# Mutating a nanobody against a Prevotella START-like protein

The target is a START-like domain-containing protein from an unclassified Prevotella: MKKEKITIEHLLSSNSPSIIWDIVGTVHGWACWLADEVTQDQDEITFVWGKVWSHHEIRKAKLISCKNFNAIRIRWEDEEDLEAFVEIKMERTDLTGHYMLIITDFAEPNDMEQLENIWQDNLTRLHQATGL

The starting binder is a nanobody, numbered sequentially along its chain: QVQLVESGGGLVQAGGSLRLSCAASRSLSIGAAIGWYRQAPGKQRELVADITSRGSTNYADSVKGRFTIARDNAKNTAYLQMNSLKPEDTAVYYCNALLIMLKGSELWGQGTQVTVSS

Folding the sequences together gives this model.
Amino acid sequence: MKKEKITIEHLLSSNSPSIIWDIVGTVHGWACWLADEVTQDQDEITFVWGKVWSHHEIRKAKLISCKNFNAIRIRWEDEEDLEAFVEIKMERTDLTGHYMLIITDFAEPNDMEQLENIWQDNLTRLHQATGL
Amino acid sequence: QVQLVESGGGLVQAGGSLRLSCAASRSLSIGAAIGWYRQAPGKQRELVADITSRGSTNYADSVKGRFTIARDNAKNTAYLQMNSLKPEDTAVYYCNALLIMLKGSELWGQGTQVTVSS
């Protein structure tokens, strides 16, 4: 079944692009709010949910593009829809000087609400863990 | 909000079988890793068996060859088939789900009692 694009926007409370990017645009930063472990070997990024001494899940992604202080795009290695990707982008707003986090992901129509809820929960964790 | 409900526990004689079910209240089609844990009185909770979203399974040494974990994604349910039960298998059994894509997503069921009489 063909996937559809979802876009989630989140206003960030920091005006420091380096602080923001270190948390939302790096594998080290993703370990604070997206997964329990995130590591990278060249263009392969490995995510782990759970603990190695208990049950856990491992998923791998390919780095598609990365522009520092702007956007990082990945594609799951197990993704069957050739047009699907995950992108995390930071963008300064023109009116306030604050930054907006823009997340793009893809889901089958029946999964759209669940995926949006997952991202909202991750964004709540981002705020709780880092203040963003 | 996803809730997990275990069922299938009860009293069984040694050598008997039970099948535990863990039903999720919503679809886990985006992905979840499911684990069965058990806790006997006065003991630490221990992982018994787990299954990844892709179907890979792992078992504690104490249950290998006797227990089998399976999942039916269409029914949002995971199963633990317990064969050749022993009195030391007596415990409360808990289902746990970790949602892929969500850090700290550990969800526990309320547990189901398994009692194996000698």
């Amino acid at each position: 079944m063909k996937k559809e694009k979802i876009t989630i926007e989140h206003l960030l409370s920091s005006n420091s692009p380096s602080i923001i990017w270190d948390i939302v645009g790096t594998v080290h930063g993703w370990a604070c709010w997206l997964a329990d472990e995130v590591t990278q070997d060249q263009d392969e990024i490995t995510f782990v949910w759970g603990k190695v001494w208990s049950h856990h899940e491992i998923r791998k992604a390919k780095l598609i593009s990365c522009k520092n202080f702007n956007a990082i795009r990945i594609r799951w290695e197990d993704e069957e829809d050739l047009e699907a990707f995950v992108e995390i982008k930071m963008e300064r707003t023109d009116l306030t000087g604050h930054y907006m986090l823009i997340i793009t992901d893809f889901a089958e129509p029946n999964d759209m609400e669940q995926l949006e809820n997952i991202w909202q929960d991750n964004l709540t964790r981002l705020h709780q863990a880092t203040g963003l | 909000q996803v809730q997990l409900v275990e069922s299938g526990g009860g009293l069984v004689q040694a050598g008997g079988s039970l099948r535990l079910s863990c039903a999720a209240s919503r679809s886990l089609s985006i992905g979840a890793a499911i684990g069965w844990y058990r806790q006997a009185p006065g003991k630490q909770r221990e992982l018994v068996a787990d299954i990844t979203s892709r179907g890979s399974t792992n078992y504690a040494d104490s249950v290998k060859g006797r227990f089998t974990i399976a999942r039916d994604n269409a029914k949002n349910t995971a199963y633990l088939q317990m064969n050749s039960l022993k009195p030391e298998d007596t415990a409360v059994y808990y289902c746990n789900a970790l949602l892929i894509m969500l850090k700290g997503s550990e969800l526990w069921g309320q547990g189901t009692q398994v009692t194996v009489s000698s």

The target site spans a loop carrying His55, strands bearing Trp49, Glu57, Arg59 and Trp76, a helical surface from Asn110 to Arg125, and the segment from Ala31 to Asp36. All structures and binding effects described here are computed, not measured. Each mutant is built on and compared with the template, the best design so far, and mutations always refer to the binder.

## 1. Arg26Tyr/Ile34Tyr/Gly35Val/Ala97Val

The predicted effect of Arg26Tyr/Ile34Tyr/Gly35Val/Ala97Val is strongly unfavorable for binding. In the template, Arg26 has no stable partner, and the other three residues only graze target His55. The mutant cannot be placed reliably on the target. Three larger side chains may crowd the histidine or disturb the nanobody's fold.

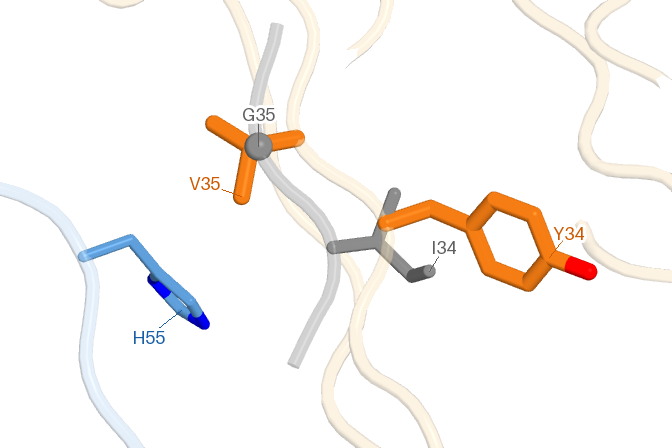
Gly35Val and Ile34Tyr near target His55, with old side chains in gray, new ones in orange and target residues in blue. Dashes in these pictures mark polar contacts in a single prediction; a bond that most other predictions lack is treated as absent in the text.

## 2. Arg26Pro/Ser27Asp/Met101Val

Arg26Pro/Ser27Asp/Met101Val is predicted to be very harmful to binding. Met101 in CDR3 lies against target Trp49, Trp76 and Trp119, while the Ser27 backbone in CDR1 hydrogen-bonds to target Gln114. No dependable complex emerges. Valine may be too short to reach the tryptophans, and proline could distort CDR1.

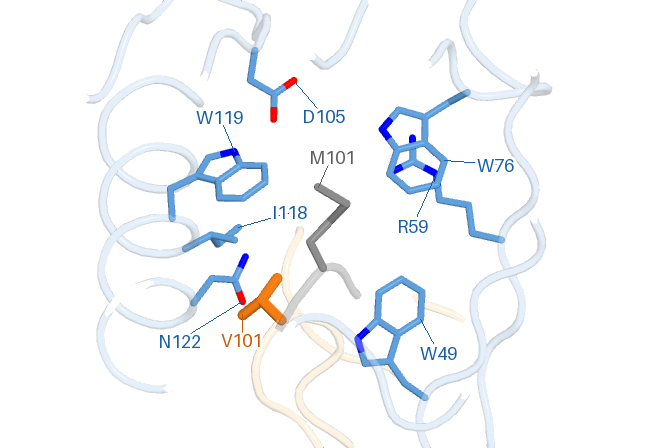
Met101Val with target Trp49, Trp76, Trp119 and Asn122.

## 3. Ile100Met/Leu102Ile/Lys103Tyr

Ile100Met/Leu102Ile/Lys103Tyr has lower predicted affinity than the template. Ile100 rests on target Trp49 and Glu57, and Leu102 on target Asp121 and Asn122. Lys103 hydrogen-bonds to the backbone of target Ala31 and Ala35 and forms a salt bridge with Asp36. The mutant's binding mode is uncertain, but tyrosine lacks the charged amine suited to that site.

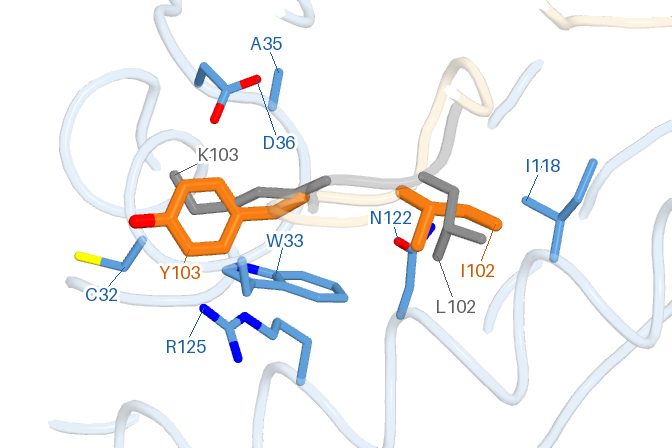
Lys103Tyr and Leu102Ile with target Cys32, Trp33, Asp36 and Arg125.

## 4. Asp50Lys/Arg54Thr/Ile100Thr

In this model, Asp50Lys/Arg54Thr/Ile100Thr appears to leave the binder worse at binding. Lys50 still touches target His55, and Thr100 keeps the partners of isoleucine. However, Thr54 gives up arginine's salt bridge to target Asp78, and framework residues Tyr37 and Leu47 stop packing against target His55. Either loss could contribute.

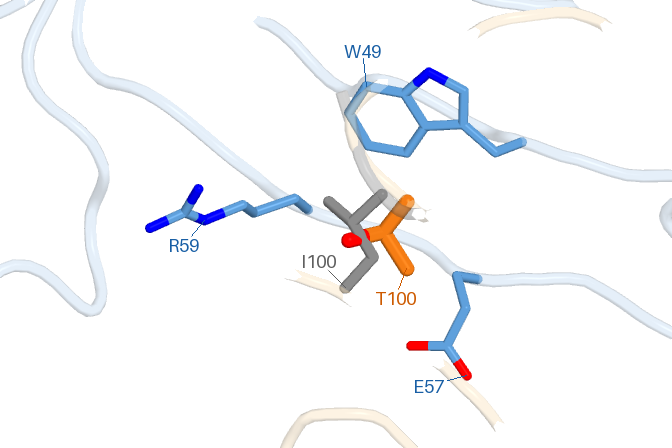
Ile100Thr with target Trp49, Glu57 and Arg59.

## 5. Ile30Phe/Ala32Leu/Leu99Thr

Ile30Phe/Ala32Leu/Leu99Thr is expected to strengthen the complex. Phe30 meets the same target residues as isoleucine (Asp111, Gln114, Leu115 and Ile118), and its broad ring may cover this partly nonpolar surface better. Leu32 has no lasting contact, and Thr99 only brushes target Ile118. Elsewhere, binder Tyr37 gains a hydrogen bond to the target His55 backbone, while Ser29 loses one to target Asp111. No single mutation can be credited, and all three enter the template.

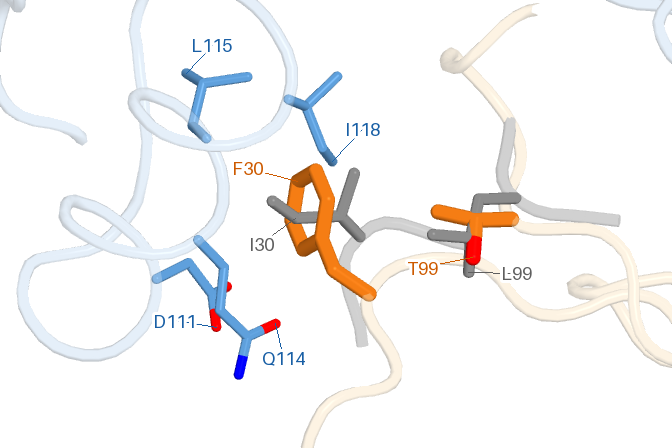
Ile30Phe and Leu99Thr with target Asp111, Gln114, Leu115 and Ile118.

## 6. Ser29Arg/Ser56Arg/Met101Tyr/Leu102Ser

The computed effect of Ser29Arg/Ser56Arg/Met101Tyr/Leu102Ser is favorable for binding. Where Ser29 had no stable partner, arginine forms salt bridges with target Glu108 and Asp111. Tyr101 keeps methionine's packing against target Trp49 and Trp76 and adds a hydrogen bond to Arg59. Ser102 trades packing on target Asp121 for a hydrogen bond to Arg125. Position 56 has no lasting contact before or after. The new polar pairings plausibly explain the gain together, and all four mutations are carried forward.

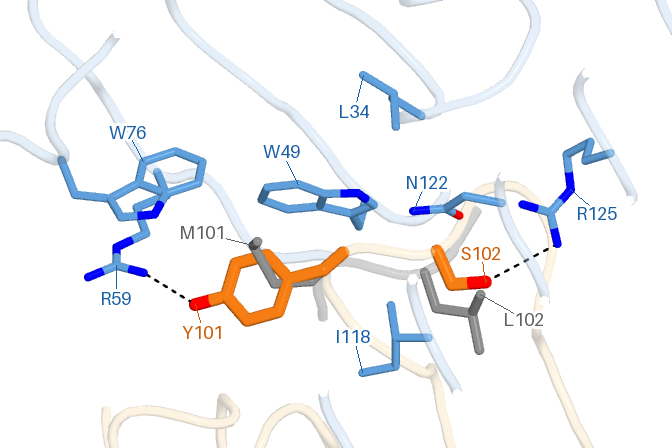
Met101Tyr and Leu102Ser with target Trp49, Arg59, Trp76 and Arg125.

## 7. Arg26Lys/Phe30Leu/Ser53Gly

Arg26Lys/Phe30Leu/Ser53Gly is predicted to be highly detrimental to binding. In the template, Arg26 now touches target Gln114 alongside Phe30, and Ser53 hydrogen-bonds to target Glu57 through both backbone and side chain. The mutant has no reliable placement. Leucine offers less surface than phenylalanine and glycine has no hydroxyl, so two separate anchors may weaken at once.

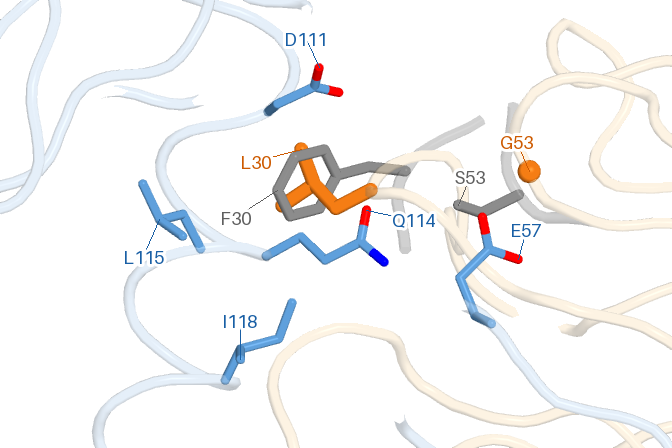
Phe30Leu and Ser53Gly with target Glu57, Gln114, Leu115 and Ile118.

## 8. Asp50Tyr/Asn96Ile/Tyr101Ser/Lys103Leu

Asp50Tyr/Asn96Ile/Tyr101Ser/Lys103Leu falls far below the template in predicted affinity. Asp50 and Asn96 both touch target His55, the latter through a hydrogen bond that isoleucine cannot reproduce. The mutant also lacks the ring at 101 and the amine at 103. These combined losses may be why no trustworthy complex is found.

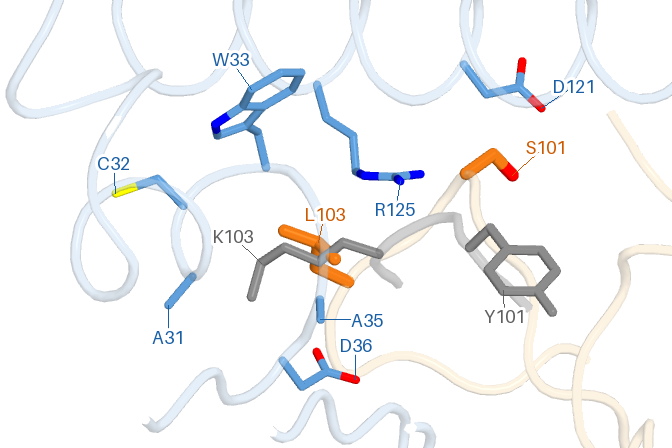
Lys103Leu and Tyr101Ser with target Ala31, Trp33, Asp36 and Arg125.

## 9. Ile34Pro/Asn96Thr/Ile100Phe/Tyr101Phe

In this model, Ile34Pro/Asn96Thr/Ile100Phe/Tyr101Phe makes a much poorer binder. Its position on the target is unresolved. Phe101 lacks a hydroxyl for target Arg59, Thr96 may fall short of target His55, and Phe100 may crowd target Trp49. Proline at 34 could also disrupt the nanobody's own strand.

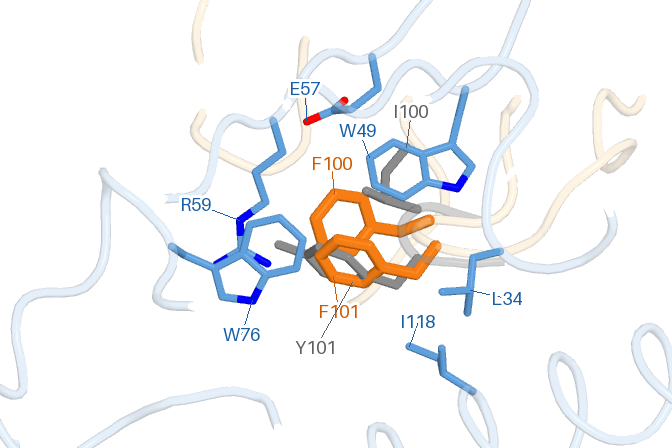
Tyr101Phe and Ile100Phe with target Trp49, Glu57, Arg59 and Trp76.

## 10. Arg26His/Ser27Thr/Lys103Pro

Arg26His/Ser27Thr/Lys103Pro is expected to weaken the complex greatly. Ser27 has no stable contact in this template and Arg26 touches only target Gln114, whereas Lys103 lies along the target's Ala31 to Asp36 segment. Proline has neither its reach nor its charge and constrains the backbone. That is a plausible cause, although the mutant yields no dependable structure of the complex to check.

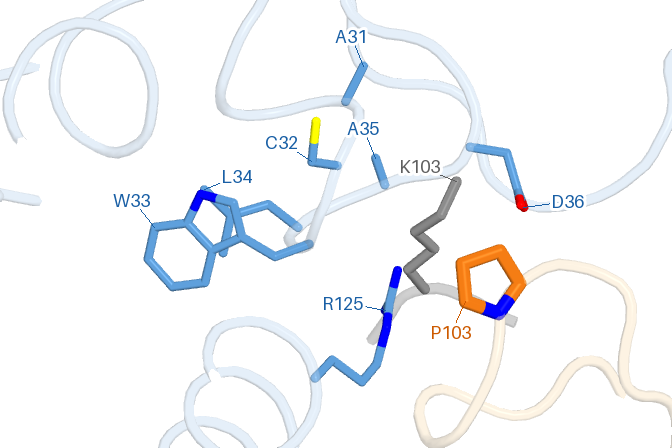
Lys103Pro with target residues Ala31 to Asp36 and Arg125.

## 11. Ser27Asn/Arg29Asn/Thr52Asp

The predicted effect of Ser27Asn/Arg29Asn/Thr52Asp is unfavorable for binding. Neither asparagine holds a contact, so the salt bridges to target Glu108 and Asp111 disappear. Neighboring Phe30 also leaves target Asp111, Gln114 and Leu115, suggesting that Arg29 helps seat CDR1. Where Thr52 rested on target Glu57, Asp52 barely reaches it, perhaps because like charges repel.

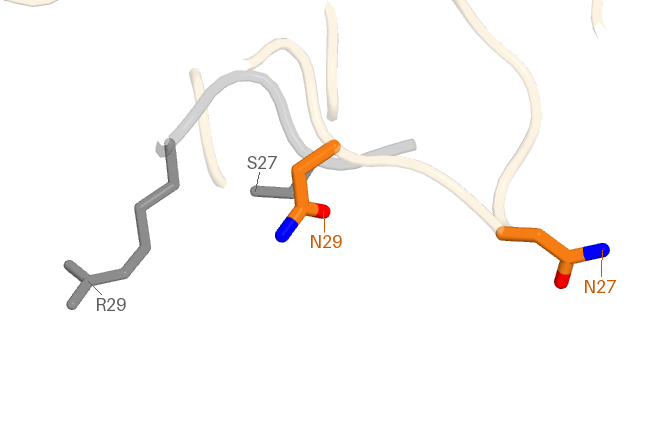
Arg29Asn and Ser27Asn, with the old binder laid onto the new pose and no target residue near enough to draw.

## 12. Arg26Ile/Ser53Arg/Ile100His/Tyr101Phe

Arg26Ile/Ser53Arg/Ile100His/Tyr101Phe is computed to be very damaging to binding. Arg53 takes over the salt bridge to target Asp78 from Arg54, but loses serine's side-chain hydrogen bond to target Glu57. His100 exchanges target Trp49 and Glu57 for Trp76, and Ile26 only grazes target Gln114. Phe101 nestles among the target's Leu34, Phe47 and three tryptophans, but no longer bonds to Arg59. The added nonpolar packing apparently cannot offset the losses.

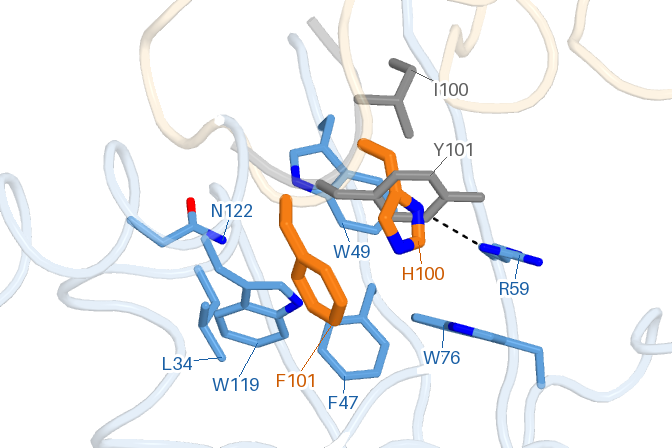
Tyr101Phe and Ile100His with target Phe47, Trp49, Arg59, Trp76 and Trp119.

## 13. Ser27Thr/Arg29Lys/Tyr101Arg

Ser27Thr/Arg29Lys/Tyr101Arg has much lower predicted affinity than the template. Thr27 only brushes target Gln114, and Lys29 keeps the salt bridge to target Asp111 but not the one to Glu108. Arg101 loses contact with target Trp76 and puts a positive charge beside target Arg59, probably replacing a hydrogen bond with repulsion.

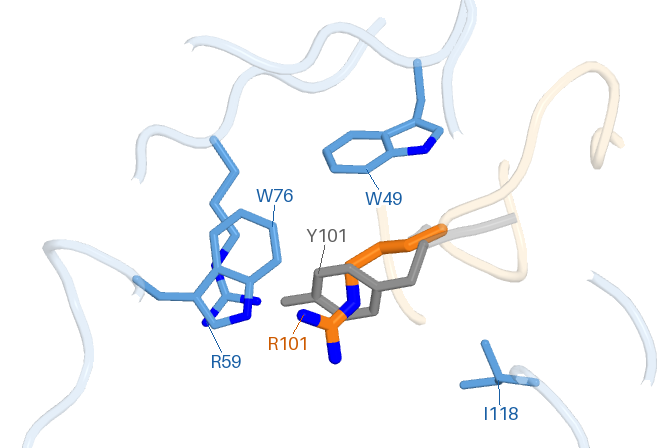
Tyr101Arg with target Trp49, Arg59, Trp76 and Ile118.

## 14. Asn96Ala/Leu98Gly/Ser102Lys/Gly104Arg

In this model, Asn96Ala/Leu98Gly/Ser102Lys/Gly104Arg appears to leave the binder far worse at binding. No reliable complex results. Truncating Asn96 and Leu98 removes two side chains that cradle target His55. Lys102 could repel target Arg125, serine's former partner, and Arg104 adds bulk where glycine just touched target Asp36.

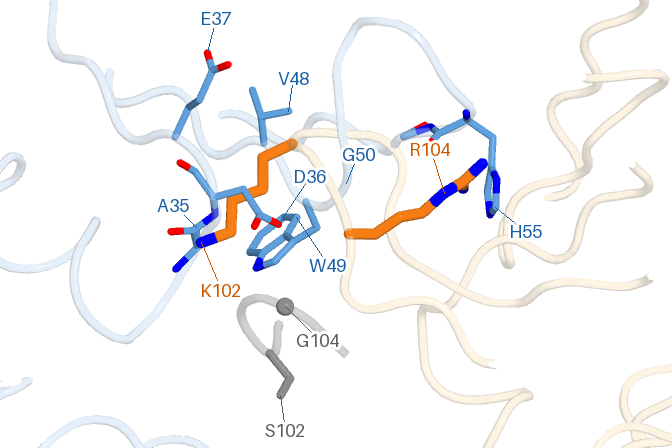
Ser102Lys and Gly104Arg, laid onto the template's pose, with target Ala35, Asp36, Glu37 and Trp49.

## 15. Asp50Tyr/Thr99Asn/Gly104Ala

Asp50Tyr/Thr99Asn/Gly104Ala is expected to weaken the complex severely. Tyr50 still touches target His55, and the Ala104 backbone gains a hydrogen bond to target Asp36. Asn99 loses the contact that Thr99 now makes with target Ile118, although Tyr101 picks one up. These modest shifts do not explain so large a decline.

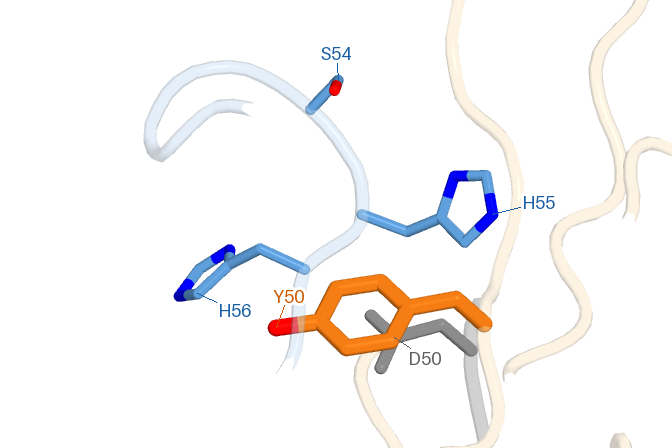
Asp50Tyr with target Ser54, His55 and His56.

## 16. Ser27Gly/Ile100Tyr/Tyr101Val/Ser102Leu

The predicted effect of Ser27Gly/Ile100Tyr/Tyr101Val/Ser102Leu is strongly unfavorable for binding. The mutant cannot be positioned with confidence. Val101 and Leu102 lack the hydroxyls that engage target Arg59 and Arg125, and moving the aromatic ring to position 100 apparently does not compensate.

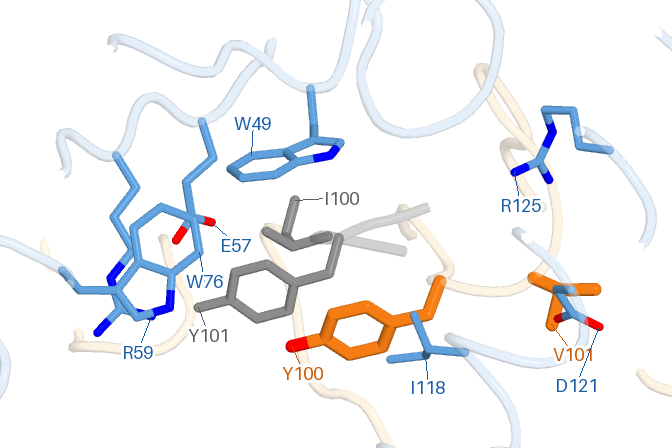
Ile100Tyr and Tyr101Val, laid onto the template's pose, with target Trp49, Glu57, Arg59 and Trp76.

## What the predictions favor

The best design is mutant 6, which includes the mutations of mutant 5: QVQLVESGGGLVQAGGSLRLSCAASRSLRFGLAIGWYRQAPGKQRELVADITSRGRTNYADSVKGRFTIARDNAKNTAYLQMNSLKPEDTAVYYCNALTIYSKGSELWGQGTQVTVSS

It is predicted to bind far better than the starting nanobody, and its modelled interface is moderately confident.

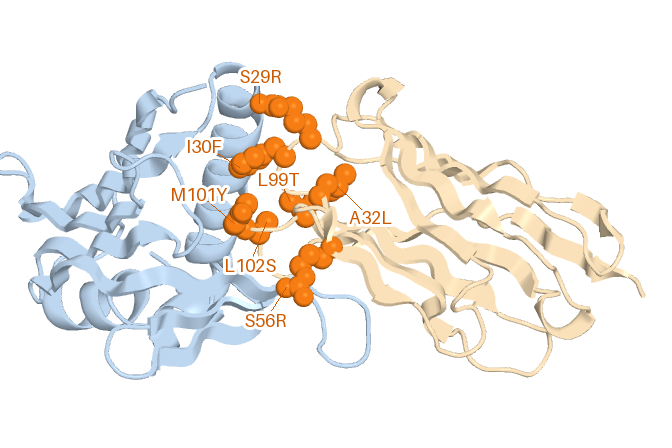
The final complex, with the target in pale blue, the binder in pale orange and side chains that differ from the start as orange spheres.

Because every mutant combines several mutations, preferences at single positions are inferences. In CDR1, the predictions favor arginine at 29, reaching target Glu108 and Asp111, and phenylalanine at 30, covering target Leu115 and Ile118. In CDR2, they favor a hydroxyl at 53 for target Glu57 and arginine at 54 for target Asp78. The binder's Tyr37, Leu47, Asp50, Asn96 and Leu98 surround target His55 with packing and hydrogen bonds.

In CDR3, the predictions favor isoleucine at 100 against target Trp49, and tyrosine at 101, whose ring meets the target's tryptophans while its hydroxyl reaches Arg59. A small polar residue at 102 suits target Arg125, and lysine at 103 suits the backbone carbonyls and acidic Asp36 of the target's 31 to 36 segment.

The changes to avoid, on these predictions, are replacing Lys103, putting a short or positively charged side chain at 101, removing the charge at 29, introducing proline at or beside the interface, and enlarging or truncating the residues around target His55.